The target was a MarR-type helix-turn-helix protein from Eubacteriales, and the binder was an antibody Fv.

Target sequence: MDLTVNEMHLLESVEKNGDNGITISDIAEDLHITLPSVTIAINKLMKKGYVEKKRGGSDGRMVYVVLTRHGHRVNLVHHKFHEDMVSAVSGELSEEEKDVLIIGMTKLNQFFQRKIVIMEE

Starting heavy and light chains: VH: EVKLEESGGGLVQPGGSMKLSCATSGFTFSDYVMDWVRQSPEKGLEWVAEILPKFLFYATYYAESVKGRFTISRDDSKRRVYLQMNTLRAEDTGIYYCTGTPFGSFYTDYWGQGTLVTVSA VL: DVVMTQTPLSLPVSLGNQASISCRSSQSLLLSNGNTYLHWYLQKPGQSPKLLIYKVSNRASGVPDRFSGSGSGTDFTLKISRVEAEDLGVYFCSQDTYRNITFGSGTKLEIK

Computed backbone of the complex, before any changes:
Amino acid sequence: MDLTVNEMHLLESVEKNGDNGITISDIAEDLHITLPSVTIAINKLMKKGYVEKKRGGSDGRMVYVVLTRHGHRVNLVHHKFHEDMVSAVSGELSEEEKDVLIIGMTKLNQFFQRKIVIMEE
Amino acid sequence: EVKLEESGGGLVQPGGSMKLSCATSGFTFSDYVMDWVRQSPEKGLEWVAEILPKFLFYATYYAESVKGRFTISRDDSKRRVYLQMNTLRAEDTGIYYCTGTPFGSFYTDYWGQGTLVTVSA
Amino acid sequence: DVVMTQTPLSLPVSLGNQASISCRSSQSLLLSNGNTYLHWYLQKPGQSPKLLIYKVSNRASGVPDRFSGSGSGTDFTLKISRVEAEDLGVYFCSQDTYRNITFGSGTKLEIK
């Protein structure tokens, strides 16, 4: 398995801000976790090739985290898989049952994301 | 022998619609990532859209300049890729190439011959 | 988007001489995992582009060894050690490191 559930949430947080990216401080705020925890996770994701750091802001002093092409593809597959699975069964399930399904689909998507990494190498 | 053949181009008014098709043969289409790339004298080569194979849920991705207006799709049984272009603008004028790369390969260079799209009043 | 700047835009060269084409990116293409997704294409007159070099320095299948690529970070070079008539056309660099694939504006190689 190449990505944890927490790493997937980090990639989703980065994606929300598009090509502009997001600071480590804003990721920590978005996910309600500590700055050191975000820093450790971002460093691991950079080694995996999913994210990279980029300078920006009005004076170039801000450091933003952006998705790589590989990180973006992983998010696209994750979103499409989740959307298709929920859509296929949504008329048959209560909202509580949909929440459980989302958890299960998230775990399955982690398996497929590992497969994508192996095939792209 | 690998072949990619685009069709469906022509002259269209601004605001109009057009659907491009790409017929392929000579490779295992269902394993391929398919893209559209366009070329104009003013902007050169521009990536337009990408669609992933079935085992990656046909996830799609678009250049910001065409997002919301263009839709890439594929029919694996016919070994065809399509580009539905709506709300066309003058800046969409160019030669549109269909390209293919096997998933997991970096650089399979399969390009079609291109089809000309002219958006003019 | 990553801007890819090529120089020169036009390159006249005598047959048998060396040609050198520069490509510069607006931000580093070196990822923290060590990969650099910088590629070179040749578009011969009347044809679609064809891959020449991938990942900076790797020749695509069937590409003669007179073509070589080098560089790192933001600065990359394509060299043709002995230009032949079949090398005429427009050379493009490209990157697919980040969300959007972007291309250089092209360098037209002409025989003088």

Numbering runs sequentially along each chain. The starting site covered a helical stretch of the target from Arg69 to Phe81, strand residues Glu52 and Val66, and a patch around Ile116. All structures and binding outcomes here were computed, not measured.

## Trial 1: light N33Y

Light Asn33, in CDR-L1, grazed target Met46, Lys47 and Gly49. N33Y left the antibody a weaker predicted binder. No reliable pose emerged, so crowding by the larger ring was only a possible explanation.

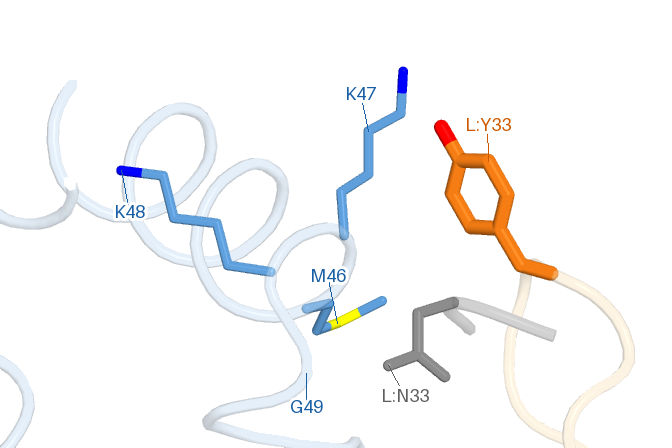
Light N33Y, overlaid on the earlier pose near target Met46, Lys47 and Gly49, with the old side chain gray, the new one orange and target residues blue. Only one of the repeated predictions is pictured each time, with dashes for its possible hydrogen bonds; the text follows the consensus of the predictions, so the two can differ.

## Trial 2: heavy L52V and L56I

In CDR-H2, heavy Leu52 brushed target Arg73 and Val77, while heavy Leu56 rested against target Ile116. With L52V and L56I in place, predicted binding fell. The complex could not be modelled confidently. Both replacements branch close to the backbone, which may have disturbed the loop.

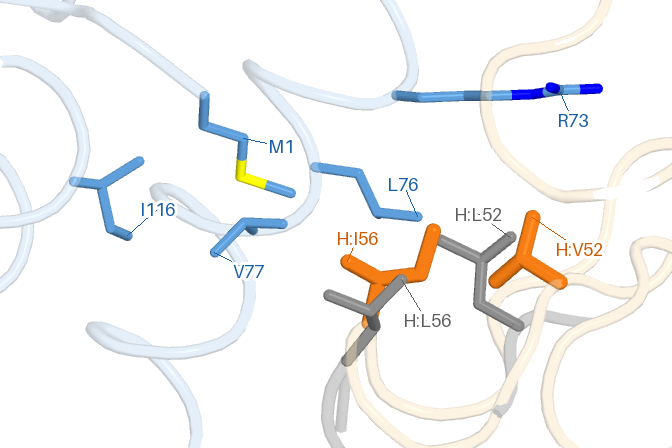
Heavy L52V and L56I with target Arg73, Val77 and Ile116.

## Trial 3: light L31S and S32F

Light Leu31 lay against target Glu52 and Thr68. Its CDR-L1 neighbor Ser32 touched target Met46 and hydrogen-bonded to target Glu52. Predicted binding, given L31S and S32F, dropped. The pose was uncertain, but serine offers less packing surface than leucine, and phenylalanine has no hydroxyl to offer a carboxylate.

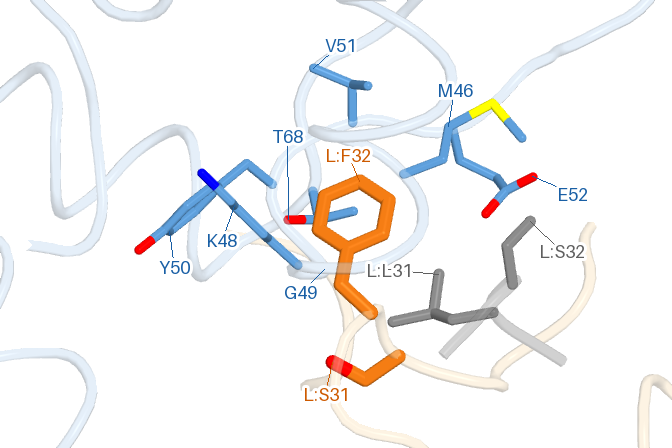
Light L31S and S32F, overlaid on the earlier pose near target Met46, Glu52 and Thr68.

## Trial 4: heavy G104N and light Y98R

Heavy Gly104, in CDR-H3, skimmed target Met119 to Glu121, and light Tyr98, in CDR-L3, packed against target Val66. G104N and Y98R made for a weaker predicted binder. With no dependable pose and both chains altered, the cause remained open.

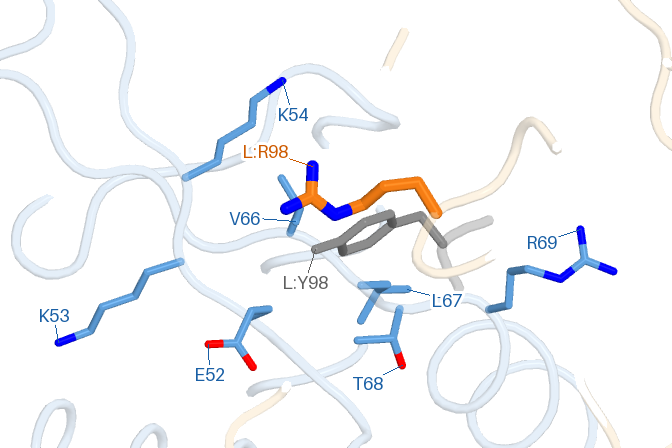
Light Y98R with target Glu52, Lys54, Val66 and Arg69.

## Trial 5: heavy F103N

Heavy Phe103, in CDR-H3, leaned on target Ile116 and Met119. With F103N in place, predicted binding rose, and this design became the baseline.

The asparagine kept the Met119 contact and hydrogen-bonded to target Arg73, against which heavy Leu56 and Phe106 now also packed. Light Asp96 gained a salt bridge to target Arg69, and light Asp1 no longer sat near the like-charged target Asp19. A small amide, able to accept a hydrogen bond from arginine, probably let the antibody settle more closely on this helix.

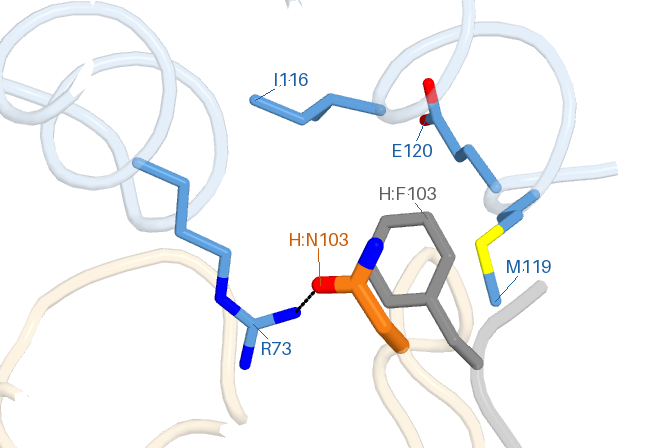
Heavy F103N with target Arg73, Ile116 and Met119.

## Trial 6: heavy F57Y and light I101P

Heavy Phe57, in CDR-H2, contacted target Leu76, Val77 and Lys80, while light Ile101, in CDR-L3, rested on target Arg69. Predicted binding, given F57Y and I101P, rose, and both were carried forward.

The tyrosine packed against target Val77, Lys80 and Phe81, and the proline retained the Arg69 contact. Nearby, heavy Val33 reached target Arg73, and heavy Leu56 shifted from Arg73 to Val77. Tyrosine may have suited this partly polar surface, or proline may have steadied its loop; the trial could not separate them.

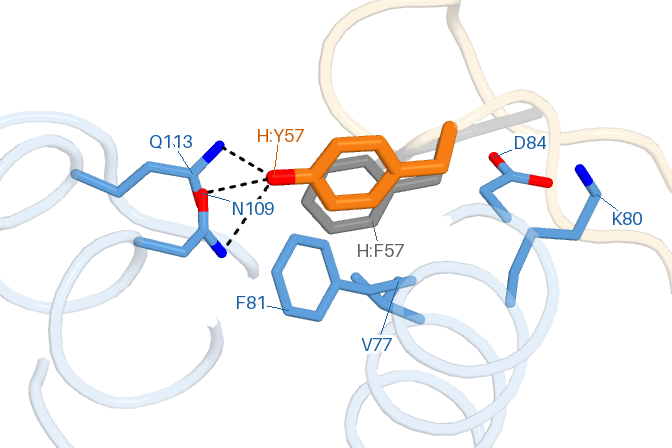
Heavy F57Y, with the old binder overlaid on the new pose, near target Val77, Lys80, Phe81, Asn109 and Gln113.

## Trial 7: light Q27E and R99H

Light Gln27, in CDR-L1, lightly touched target Lys54. Light Arg99, in CDR-L3, formed a salt bridge with target Asp19, hydrogen-bonded to the target's Gly18 backbone and lay against its His72. Q27E and R99H left an about equally good predicted binder, and the baseline stood.

The glutamate paired with Lys54, while the histidine kept only the His72 contact. The new charge pair may have offset the lost one.

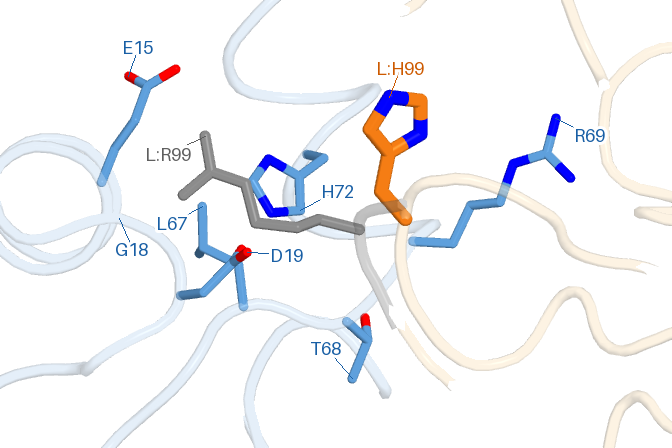
Light R99H with target Gly18, Asp19 and His72.

## Trial 8: light N33T and D96W

Light Asn33 skirted target Met46 to Gly49, and light Asp96, in CDR-L3, formed a salt bridge with target Arg69. With N33T and D96W in place, predicted binding fell.

The threonine remained peripheral. The tryptophan packed against Arg69 but could not balance its charge, and light Arg99 lost its salt bridge to target Asp19. These losses plausibly outweighed some new backbone hydrogen bonds, although neither substitution was tested alone.

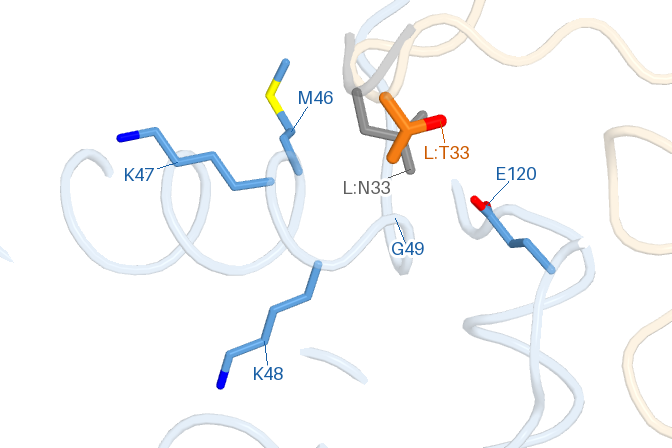
Light N33T with target Met46, Lys47, Lys48 and Gly49.

## Trial 9: heavy T108L and light R99K

Heavy Thr108, in CDR-H3, had no lasting target contact, whereas light Arg99 engaged target Gly18, Asp19 and His72. Predicted binding, given T108L and R99K, rose, and the pair joined the baseline.

The lysine preserved the Asp19 salt bridge and made a backbone hydrogen bond to target Arg69. Light Tyr98 moved from target Val66 onto Glu52 and Thr68, while the leucine stayed off the interface. The shorter cation may have fitted better, or the leucine may have helped indirectly.

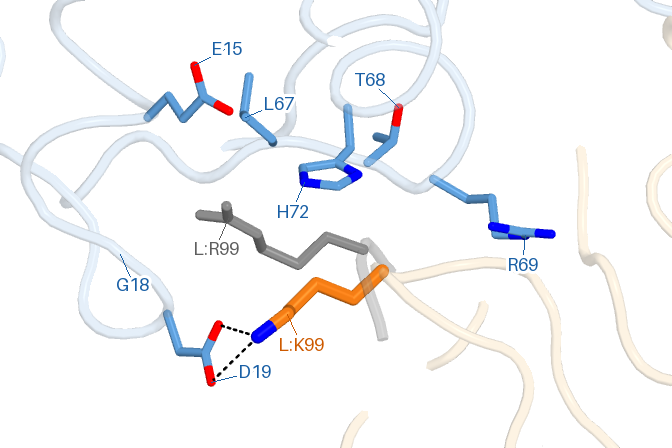
Light R99K with target Gly18, Asp19, Arg69 and His72.

## Trial 10: light Y98Q

Light Tyr98 now lay across target Glu52 and Thr68. Y98Q left the antibody a weaker predicted binder. The glutamine only brushed target Val66 to Arg69, suggesting that this surface needed a broad ring more than a flexible polar group.

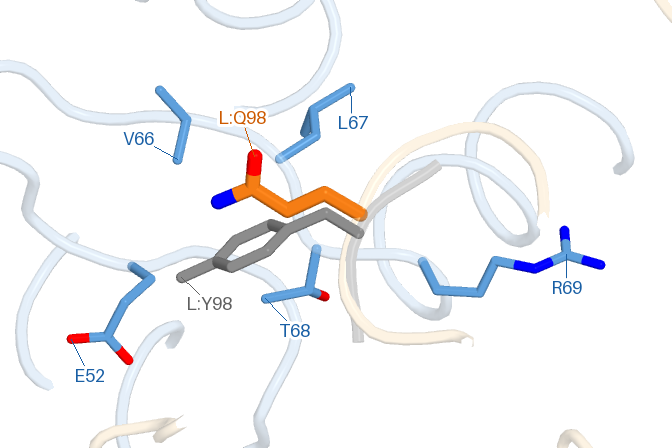
Light Y98Q with target Glu52, Val66, Thr68 and Arg69.

## Trial 11: heavy D109L and light N100P

Heavy Asp109, in CDR-H3, made no steady target contact, and light Asn100, in CDR-L3, grazed target Arg69. With D109L and N100P in place, predicted binding rose, and both were kept.

Neither new residue held on to the target, and light Lys99 lost its backbone hydrogen bond to Arg69. The contacts did not explain the gain, though a change in loop shape or stiffness was possible.

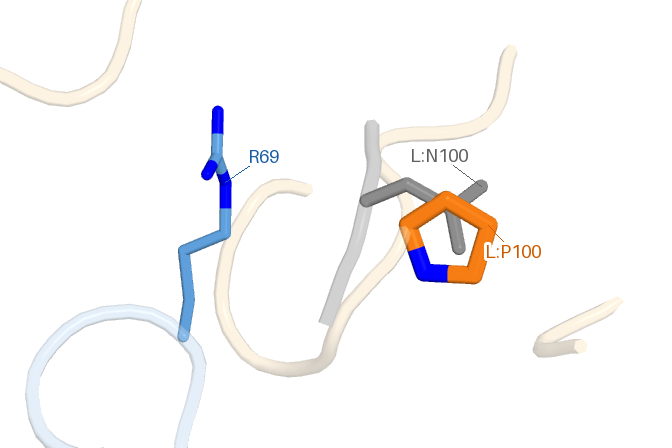
Light N100P with target Arg69.

## Trial 12: heavy Y57L and light K99L

In this baseline, heavy Tyr57 packed against target Val77, Lys80 and Phe81 and hydrogen-bonded to target Lys80, Asn109 and Gln113. Light Lys99 paired with target Asp19 and touched His72. Predicted binding, given Y57L and K99L, dropped.

Heavy Leu57 kept the same packing partners, and light Leu99 lay against target Arg69 and His72. The hydrogen bonds and salt bridge were gone, however, so nonpolar contact apparently fell short at one or both positions.

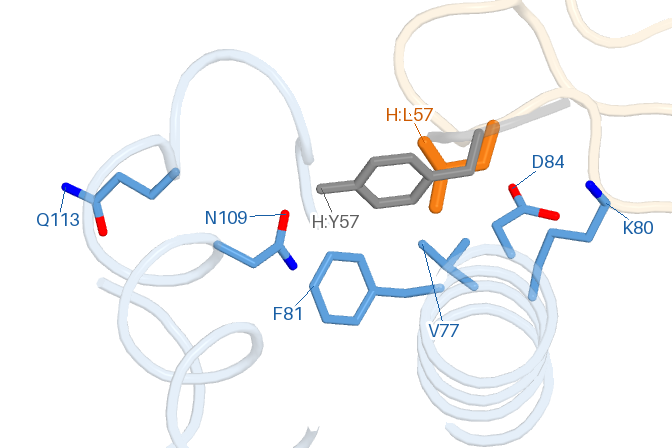
Heavy Y57L with target Val77, Lys80, Phe81, Asn109 and Gln113.

## Trial 13: heavy Y107G

Heavy Tyr107, in CDR-H3, had no persistent contact with the target. Y107G produced a weaker predicted binder.

The glycine made no steady contact either, but other residues shifted. Heavy Val33 and Asn103 lost their interactions with target Arg73, and heavy Phe106 left target Arg69, despite some new packing elsewhere. The tyrosine had probably braced the loop, a job poorly suited to flexible glycine.

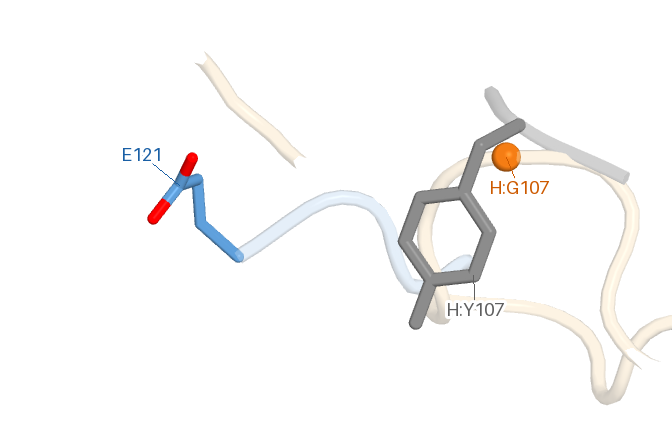
Heavy Y107G with target Glu121.

## Trial 14: heavy F55L and G104K

Heavy Phe55, in CDR-H2, rested on target Val117, and heavy Gly104 just reached target Arg73. With F55L and G104K in place, predicted binding stayed about level, and the baseline was retained. Neither replacement touched the target consistently, suggesting that the Val117 contact contributed little.

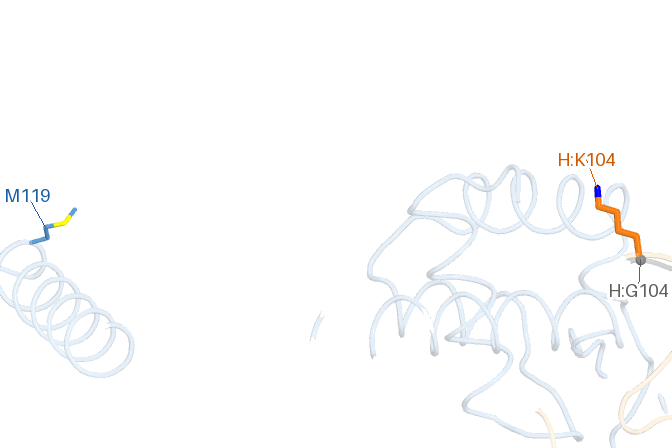
Heavy G104K with target Met119.

## The resulting design and its site

The best design came from trial 11 and carried heavy F57Y, F103N, T108L and D109L with light R99K, N100P and I101P. Its predicted binding was far better than at the start, and its interface was modelled confidently.

Final heavy and light chains: VH: EVKLEESGGGLVQPGGSMKLSCATSGFTFSDYVMDWVRQSPEKGLEWVAEILPKFLYYATYYAESVKGRFTISRDDSKRRVYLQMNTLRAEDTGIYYCTGTPNGSFYLLYWGQGTLVTVSA VL: DVVMTQTPLSLPVSLGNQASISCRSSQSLLLSNGNTYLHWYLQKPGQSPKLLIYKVSNRASGVPDRFSGSGSGTDFTLKISRVEAEDLGVYFCSQDTYKPPTFGSGTKLEIK

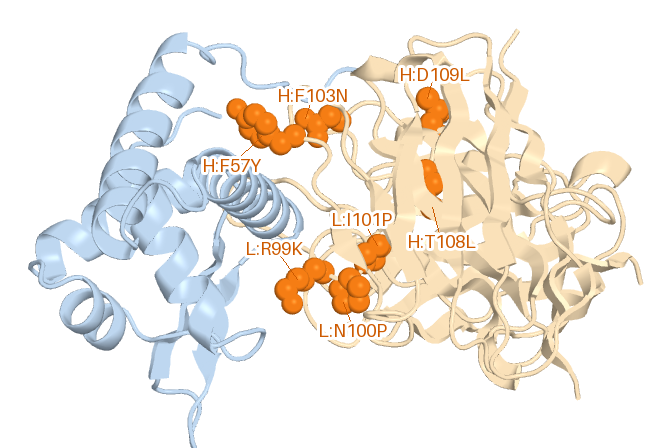
The final complex, with the target pale blue, the binder pale orange and side chains that differ from the start shown as orange spheres.

The predictions favored a binder built around target Arg69 and Arg73. Heavy Glu50 and light Asp96 supplied negative charge, heavy Asn103 offered a small hydrogen-bonding amide, and heavy Phe106 packed against both arginines. Along the same helix, heavy Tyr57 combined an aromatic ring for target Val77, Lys80 and Phe81 with hydrogen bonding to target Asn109 and Gln113.

On the light chain, the predictions favored a ring at position 98 near target Thr68, Leu31 and a hydrogen-bonding Ser32 beside target Glu52, and a cation at position 99 for target Asp19. They went against tyrosine at light 33, glycine in place of heavy Tyr107, and designs that traded polar partners for hydrophobic bulk, though that last lesson rested on paired substitutions.